Student: The target is a bacterial cupin: MFVSHRDEIEKKQIESPSSNKVTKQVLVGPAQGWKDHVMRMFTLGKGGFAPRHAHPWQHIIYGVEGKGMLFMDGKDYPLTSGSTAYIPSDILHQISQTGDEPFVFICIVPEYGDK

The starting antibody Fv, numbered sequentially along each chain, is: VH: QVQLVQSGAEVKKPGASVKVSCKASGYIDETDFYHWVRQAPGQGLEWVGWIFPYLGKAFYAQKFRGRVTMTRDTSISTAYMELSRLRSDDTAVYYCARSEYHPDSSGFWLDPWGRGTLVTVSS VL: QAVLTQPPSVSGAPGQRVTISCTGSSSYSGANFIVHWYQQLPGTAPKLLIYEVNKRPSGVPDRFSGSKSGTSASLAITGLQAEDEADYYCQSDPNTVAGLVFGGGTQLTVL

Predicted starting complex, target first:
């Protein structure tokens, strides 16, 4: 059993040439008792972006606050608070920040997709 | 450290098939990828494809689609590449390599590599 | 179609600095142009030399370094030694399709 708040969960700055201004929080996963999946929250600072890539697992995306863009299979989809997306396995995708405020979103993957 | 041991050299005739194995030893993470890369004599490196052993899912370079099949047996930590309808220009050393995939920050780089398996296709 | 272009050969004398370029085709963008480098000594398998543009795995001497600008990457070798005579390959993930791309390779000769 687990209950917490995002303000109490460790933030990690992602350091990679493939991304920019990305902060990651693992909210619920195997450590909290959810064996097969990981719910992560990402914060993209202004001008921030996650890697553009494809892999053999899916993402479930939910926008929390701010504005962003989902590039998926050659098309761009604006994301905002309440936006919902399913990114199928093997599809080229990237999430980036737009607008004037940080973009915050939840991302759920299978446990083997969170390394 | 992980080590990759590949099967021995093969001599084949045109039209035949070959199956090369790559056994991993040491600490094995089934969510790391196997890659196959070939090198014809005197030529550069050519990526053939990858297999994700956790799901048994493979992805092939377009040039090889329809002729290559990649499989694995996780109980013995072994990946396989089978290439069918062999031609003389398939003569090459076939390397396996592993890669961690870092979905939040980066893509593939290949470490470690096997020593390679020479496949010779001649009439 | 994603292509990485390397010079076919470079040469240098012992103790000198050499560089090997790796240029991405127009399908690459600067933000997504991330390369890795491999050294292949004669008769051996390739070995990871540099990853994520400029990072060295354990056991690779600091006289090997990498950099990039836009869609052009560079491997630099200082204090050139005879044992550096090898083929060098860059490799990337292309932005527009899944899979890996290798450069054509560069033969380094130490004179």
């Amino acid at each position: 059993m687990f209950v917490s708040h995002r303000d109490e969960i460790e933030k990690k700055q992602i350091e990679s040439p493939s991304s920019n201004k990305v902060t990651k929080q693992v909210l619920v996963g195997p450590a909290q008792g959810w064996k097969d999946h990981v719910m992560r929250m990402f914060t993209l600072g202004k001008g921030g972006f996650a890697p553009r890539h494809a892999h053999p697992w899916q993402h479930i995306i939910y926008g929390v606050e701010g504005k962003g863009m989902l590039f998926m299979d050659g098309k761009d989809y604006p994301l905002t608070s309440g936006s919902t997306a399913y990114i199928p396995s093997d599809i080229l995708h990237q999430i980036s920040q737009t607008g004037d405020e940080p973009f915050v979103f939840i991302c759920i993957v299978p446990e083997y997709g969170d390394k | 450290q992980v080590q990759l041991v590949q099967s021995g050299a093969e001599v084949k005739k045109p039209g035949a098939s070959v199956k090369v194995s790559c056994k991993a030893s040491g600490y094995i993470d089934e969510t790391d990828f196997y890659h196959w890369v070939r090198q014809a004599p005197g030529q550069g490196l050519e990526w053939v494809g990858w297999i994700f052993p956790y799901l048994g899912k493979a992805f092939y370079a377009q040039k090889f689609r329809g002729r290559v099949t990649m499989t694995r047996d996780t109980s013995i930590s072994t990946a396989y590449m089978e290439l069918s309808r062999l031609r003389s220009d398939d003569t090459a050393v076939y390397y396996c390599a592993r890669s961690e995939y870092h979905p939040d920050s980066s893509g593939f780089w290949l470490d470690p590599w096997g020593r390679g398996t020479l496949v010779t296709v001649s009439s | 179609q994603a292509v990485l272009t390397q010079p076919p050969s470079v040469s240098g004398a012992p103790g000198q600095r050499v560089t090997i370029s790796c240029t991405g085709s127009s399908s690459y963008s600067g933000a997504n142009f991330i390369v890795h480098w491999y050294q292949q000594l004669p008769g051996t398998a390739p070995k990871l030399l540099i990853y994520e543009v400029n990072k060295r795995p354990s056991g690779v001497p600091d006289r090997f370094s990498g950099s990039k600008s836009g869609t052009s990457a560079s491997l630099a070798i200082t204090g050139l030694q005879a044992e550096d005579e090898a083929d060098y390959y860059c490799q990337s993930d292309p932005n527009t399709v899944a899979g890996l791309v290798f450069g054509g390779g560069t033969q380094l000769t130490v004179l």

Tutor: All structures and binding effects here are computed predictions, not measurements.

Student: The first trial is heavy Ser106Ile, in CDR-H3, where the serine only grazes target Ser16, Ser18 and Pro51. Variant and starting design are predicted to bind about equally: true or false?

Tutor: True, so the start remains the working design. Isoleucine rests against target Ser18 and makes a backbone hydrogen bond to it, while heavy Pro103 loses contact with target Trp57. The gains and losses may cancel.

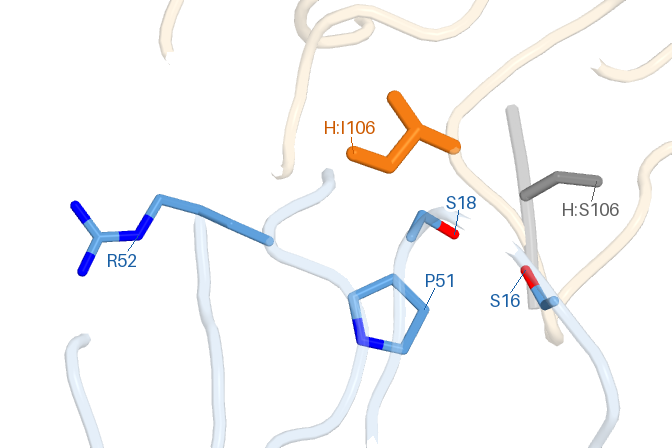
Heavy Ser106Ile beside target Ser16, Ser18, Pro51 and Arg52, with the old side chain gray, the new one orange and the target blue. The close-ups each come from a single predicted structure, whose polar contacts are dashed; the text counts only contacts that most of the models share.

Student: Light Val53, in CDR-L2, has no lasting contact with the target. Does Val53Ile make the modelled binder stickier?

Tutor: Yes, it is predicted to be stickier, and the replacement is kept. Isoleucine reaches target Pro17, so its extra carbon probably closes a small gap to that nonpolar ring.

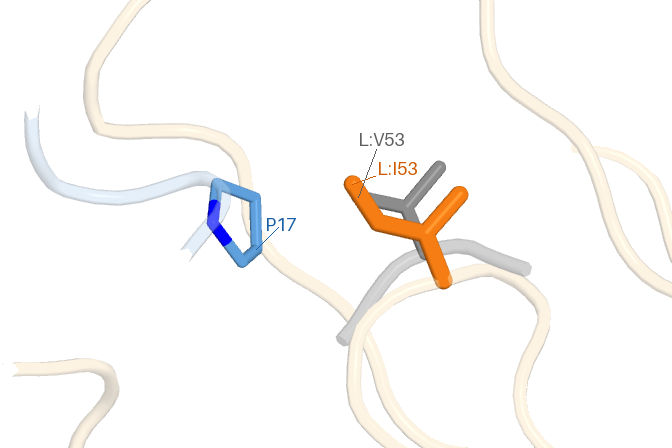
Light Val53Ile beside target Pro17.

Student: Light Ala98, in CDR-L3, also lacks a steady partner. Does the Ala98Pro variant hold on as well as the working design?

Tutor: Yes, and even better in the prediction, so it carries forward. Proline sits against target Ala54. Heavy Lys57 also meets target Pro56, and light Asn95 gains a backbone hydrogen bond to target Arg52. The ring may both add nonpolar surface and steady the loop.

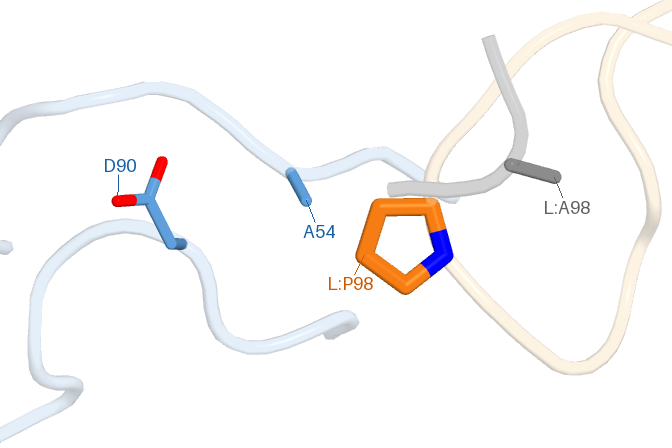
Light Ala98Pro with target Ala54 and Asp90.

Student: Heavy Tyr54, in CDR-H2, hydrogen-bonds to target Glu111 and leans on target Tyr112, both in a helix. Would you expect Tyr54Lys to help engagement?

Tutor: No, predicted engagement seems unaffected, and tyrosine stays. Lysine loses the hydrogen bond, and the salt bridge from heavy Lys57 to target Asp90 goes too. Lysine still lies against target Tyr112, so its carbon chain may stand in for the ring.

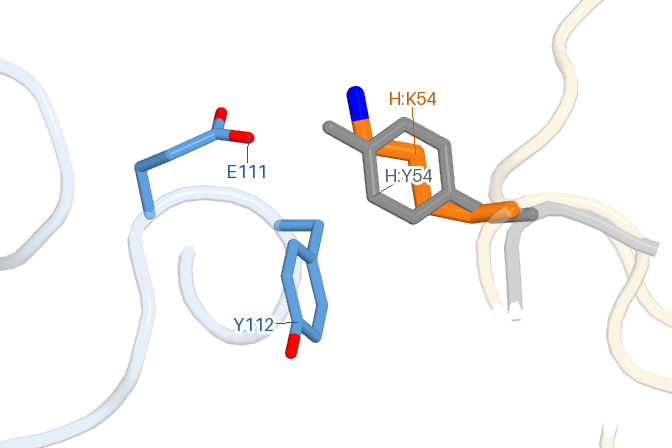
Heavy Tyr54Lys with target Glu111 and Tyr112.

Student: Next is heavy Phe33Glu/light Pro98Val. The phenylalanine, in CDR-H1, touches target Pro56, and the proline touches target Ala54. Is the pair predicted to strengthen or weaken binding?

Tutor: It is predicted to weaken it greatly, and neither is kept. Glutamate hardly reaches target Pro56, while valine contacts target Ala54 and Leu92. Heavy Asp104 loses its salt bridge to target Arg40, and light Ala31 and Ile53 come away from target Phe49 and Pro17. Putting a charge against a nonpolar ring is a plausible cause, but this trial cannot separate the two replacements.

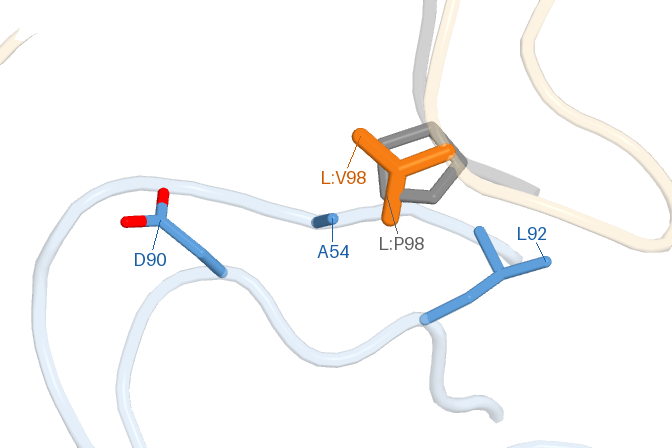
Light Pro98Val with target Ala54, Asp90 and Leu92.

Student: Heavy Tyr54Phe removes the hydroxyl from the residue touching target Glu111 and Tyr112. The claim is that variant and working design bind about equally. True or false?

Tutor: True, as predicted, so the working design is unchanged. Phenylalanine keeps the contact with target Tyr112 without bonding to Glu111, which suggests that this hydrogen bond adds little.

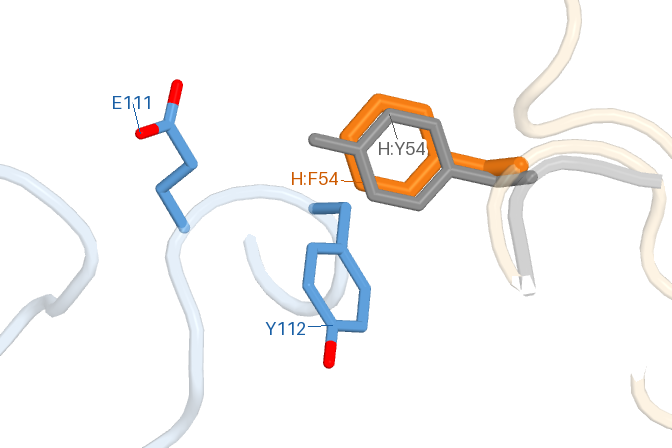
Heavy Tyr54Phe with target Glu111 and Tyr112.

Student: In CDR-H3, heavy Tyr101 lies against target His55 and Trp57, with a hydrogen bond to His53 and a backbone one to Lys115. Heavy Pro103 touches target Trp57 and Lys115. Does Tyr101Arg/Pro103Ser make the binder stickier?

Tutor: No, it is predicted to be about equally sticky, and the pair is set aside. Arginine lies along target Trp57, Tyr112 and Lys115 and bonds to the Tyr112 backbone, while serine bonds to the Lys115 backbone. However, arginine brings a like charge near that lysine, and heavy Thr31 and Tyr54 lose their hydrogen bonds to the target. These effects may offset each other.

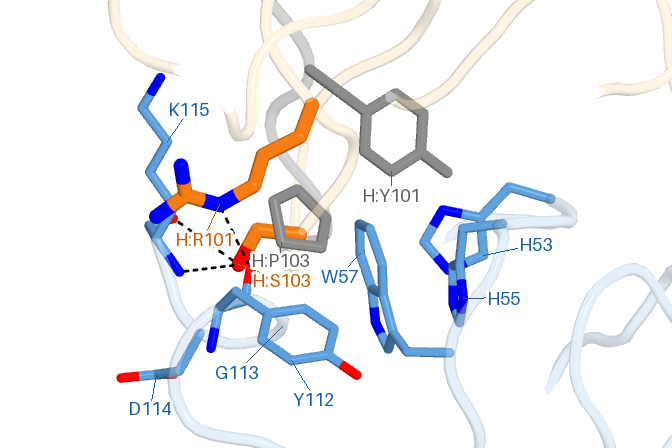
Heavy Tyr101Arg/Pro103Ser with target residues including His53, His55, Trp57, Tyr112 and Lys115.

Student: Heavy Leu110Phe/light Pro94Asp changes residues in CDR-H3 and CDR-L3 that have no stable target contact. Does this variant hold on as well as before?

Tutor: Yes, it is predicted to hold on better, and both join the working design. Neither new residue steadily touches the target. Heavy Asp104 gains contact with target Phe42, while heavy Lys57 loses its salt bridge to target Asp90 and light Asn32 leaves target Arg52. These contacts do not explain the gain. An effect on loop shape is possible, from either replacement or both.

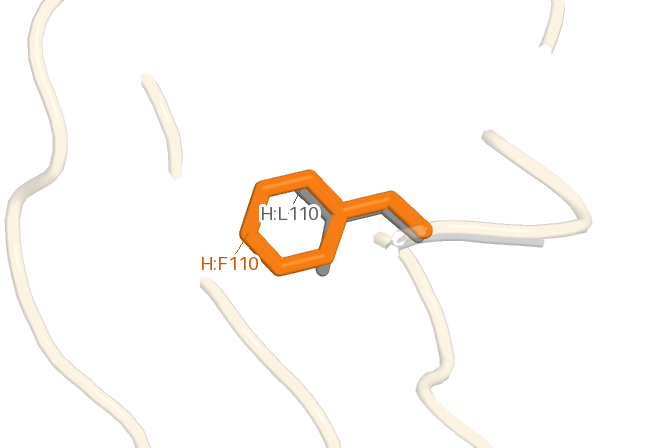
Heavy Leu110Phe, with no target residue near enough to draw.

Student: Heavy Tyr101 still contacts target His53, His55, Trp57 and Lys115. Would you expect Tyr101Pro to help engagement?

Tutor: No, it is expected to hinder engagement, so tyrosine stays. Proline merely brushes target Lys115, and heavy Asp32 loses its salt bridge to that residue, although light Glu52 gains a hydrogen bond to target Ser16. Tyrosine and arginine both reach target Trp57. Proline is probably too short, and it may also distort the loop.

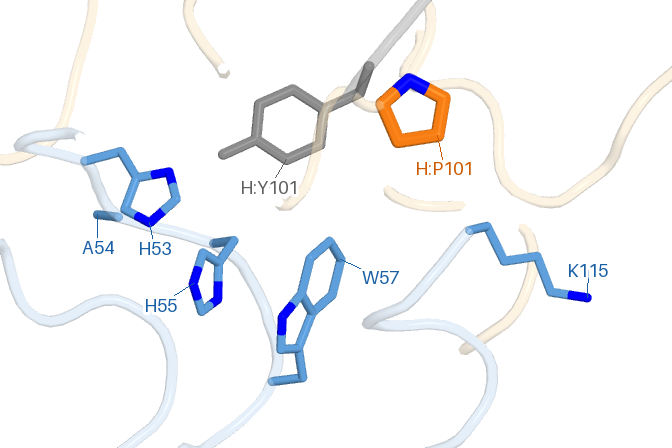
Heavy Tyr101Pro with target His53, Ala54, His55, Trp57 and Lys115.

Student: Heavy Phe52, in CDR-H2, nestles against target Pro56, Trp57 and Tyr112. Is Phe52Leu predicted to strengthen or weaken binding?

Tutor: It is predicted to weaken it sharply, and it is dropped. Leucine retains target Pro56 and Trp57 but misses Tyr112, and heavy Pro103 loses contact with target Lys115. Being hydrophobic seems insufficient here, since spanning all three partners probably takes a broad aromatic ring.

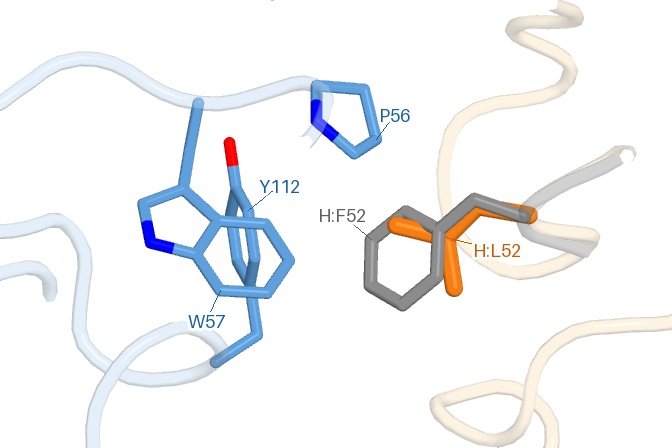
Heavy Phe52Leu with target Pro56, Trp57 and Tyr112.

Student: Heavy Asp104, in CDR-H3, forms salt bridges with target Lys24 and Arg40, touches Phe42 and sits near the like charge of Asp114. Light Pro98 touches target Ala54 and Leu92. True or false: heavy Asp104Gly/light Pro98Ala binds about as well as the working design?

Tutor: False. It is predicted to bind worse and is not kept. Glycine makes backbone hydrogen bonds to target Ser16 and Ser18 but no salt bridges, alanine only skims the target, and heavy Pro103 leaves target Trp57. Both replacements may contribute, since alanine also trails proline at light 98 in the earlier comparison.

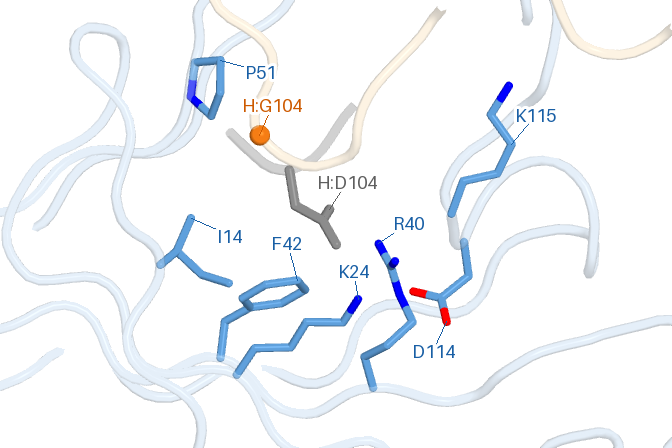
Heavy Asp104Gly with target residues including Lys24, Arg40, Phe42 and Asp114.

Student: Heavy Trp50, in CDR-H2, lightly touches target Ala54 and Asp90, and heavy Asp104 has its salt bridges. Does Trp50Ile/Asp104Tyr make the binder stickier?

Tutor: No, it is predicted to be far less sticky, so the working design stands. Isoleucine finds no steady partner. Tyrosine contacts target Ile14, Lys24 and Phe42, with a hydrogen bond to Lys24 and backbone ones to Ser16 and Ser18, but the salt bridges are gone. Heavy Asp32 and Tyr101 also lose their bonds to target Lys115. Extra contact may not make up for charge pairing, though removing the bulky tryptophan could matter too.

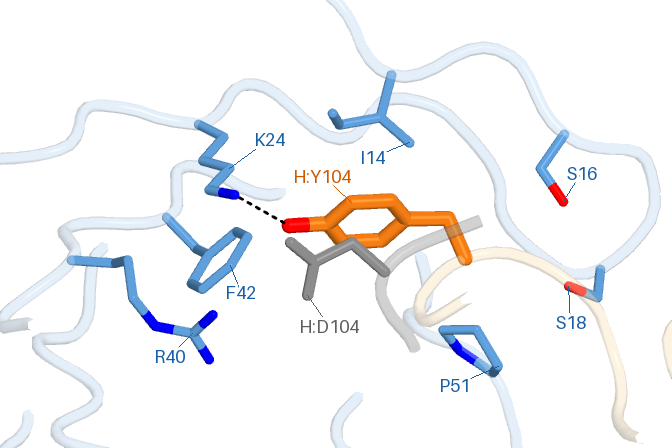
Heavy Asp104Tyr with target residues including Ile14, Lys24, Arg40 and Phe42.

Student: Heavy Tyr54Lys comes up again, now in the current working design, where tyrosine still meets target Glu111 and Tyr112. Does this variant hold on as well as before?

Tutor: Yes, just as well by prediction, and tyrosine stays. This time lysine forms a salt bridge with target Glu111 while touching Tyr112. Heavy Thr31 gains contact with target Tyr112, but heavy Tyr101 and Pro103 slip off target His55 and Lys115. Once more, bonding to the glutamate seems to bring little net benefit.

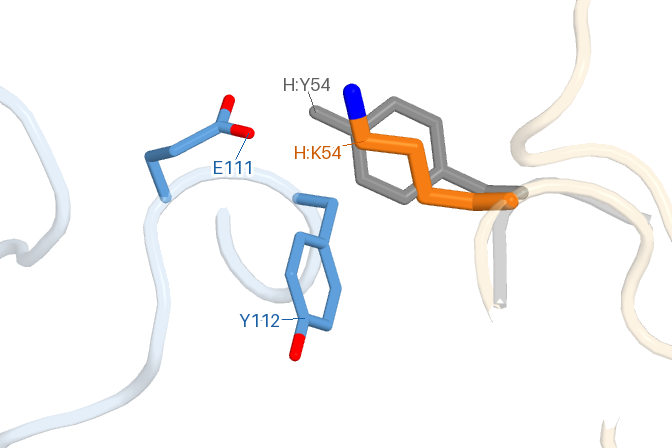
Heavy Tyr54Lys beside target Glu111 and Tyr112.

Student: Heavy Asp104Arg reverses the charge that pairs with target Lys24 and Arg40. Would you expect it to help engagement?

Tutor: No, it is expected to hinder engagement severely, and aspartate stays. Arginine touches target Ile14 and makes a backbone hydrogen bond to Ser16, but loses the salt bridges and the Phe42 contact. Heavy Pro103 again leaves target Trp57. This positive patch on the target's strands probably needs a negative partner, which fits the glycine and tyrosine variants too.

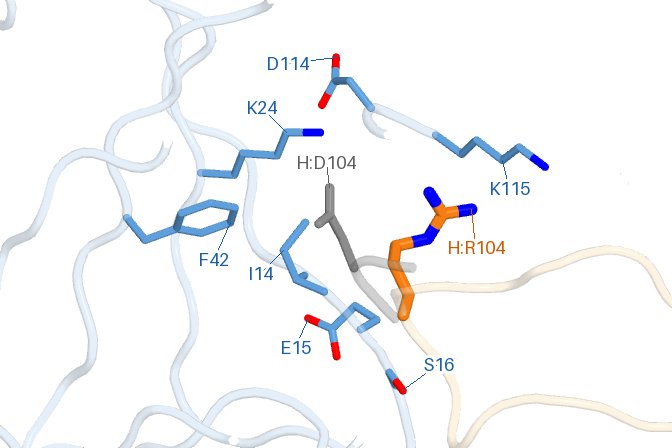
Heavy Asp104Arg with target residues including Ile14, Ser16, Lys24 and Phe42.

Student: Which design ranks highest overall?

Tutor: The one carrying heavy Leu110Phe and light Val53Ile/Pro94Asp/Ala98Pro. It is predicted to bind far better than the start, and its interface is modelled with confidence: VH: QVQLVQSGAEVKKPGASVKVSCKASGYIDETDFYHWVRQAPGQGLEWVGWIFPYLGKAFYAQKFRGRVTMTRDTSISTAYMELSRLRSDDTAVYYCARSEYHPDSSGFWFDPWGRGTLVTVSS VL: QAVLTQPPSVSGAPGQRVTISCTGSSSYSGANFIVHWYQQLPGTAPKLLIYEINKRPSGVPDRFSGSKSGTSASLAITGLQAEDEADYYCQSDDNTVPGLVFGGGTQLTVL

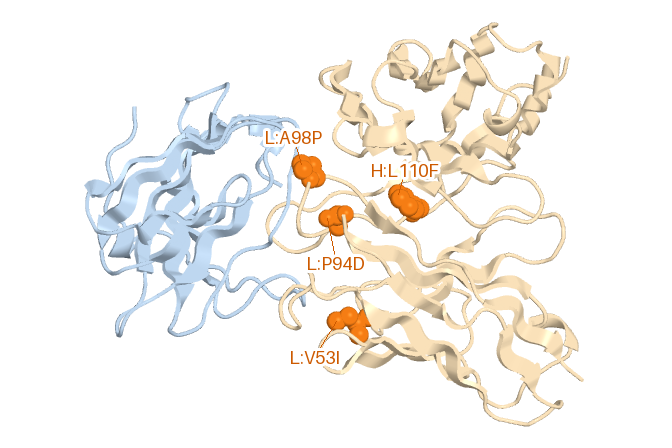
The whole final complex, with the target pale blue, the binder pale orange and the side chains that differ from the start as orange spheres.

Student: What does this target want from a binder?

Tutor: The predictions favor aspartate at heavy 104, facing target Lys24 and Arg40, and an aromatic ring at heavy 52, spanning target Pro56, Trp57 and Tyr112. Heavy 101 appears to need a side chain long enough to reach target Trp57. Phenylalanine at heavy 33 probably matters too, though that evidence comes from a pair.

They also favor isoleucine at light 53, although its contact with target Pro17 is not steady in the final model, and proline at light 98, against target Ala54 and Leu92. Heavy Phe110 and light Asp94 are favored together, apparently indirectly. Heavy 54 accepts tyrosine, phenylalanine or lysine, all of which touch target Tyr112.

The predictions argue against reversing or removing the charge at heavy 104, shrinking heavy 52 to leucine, placing proline at heavy 101 and, less certainly, putting an acid at heavy 33.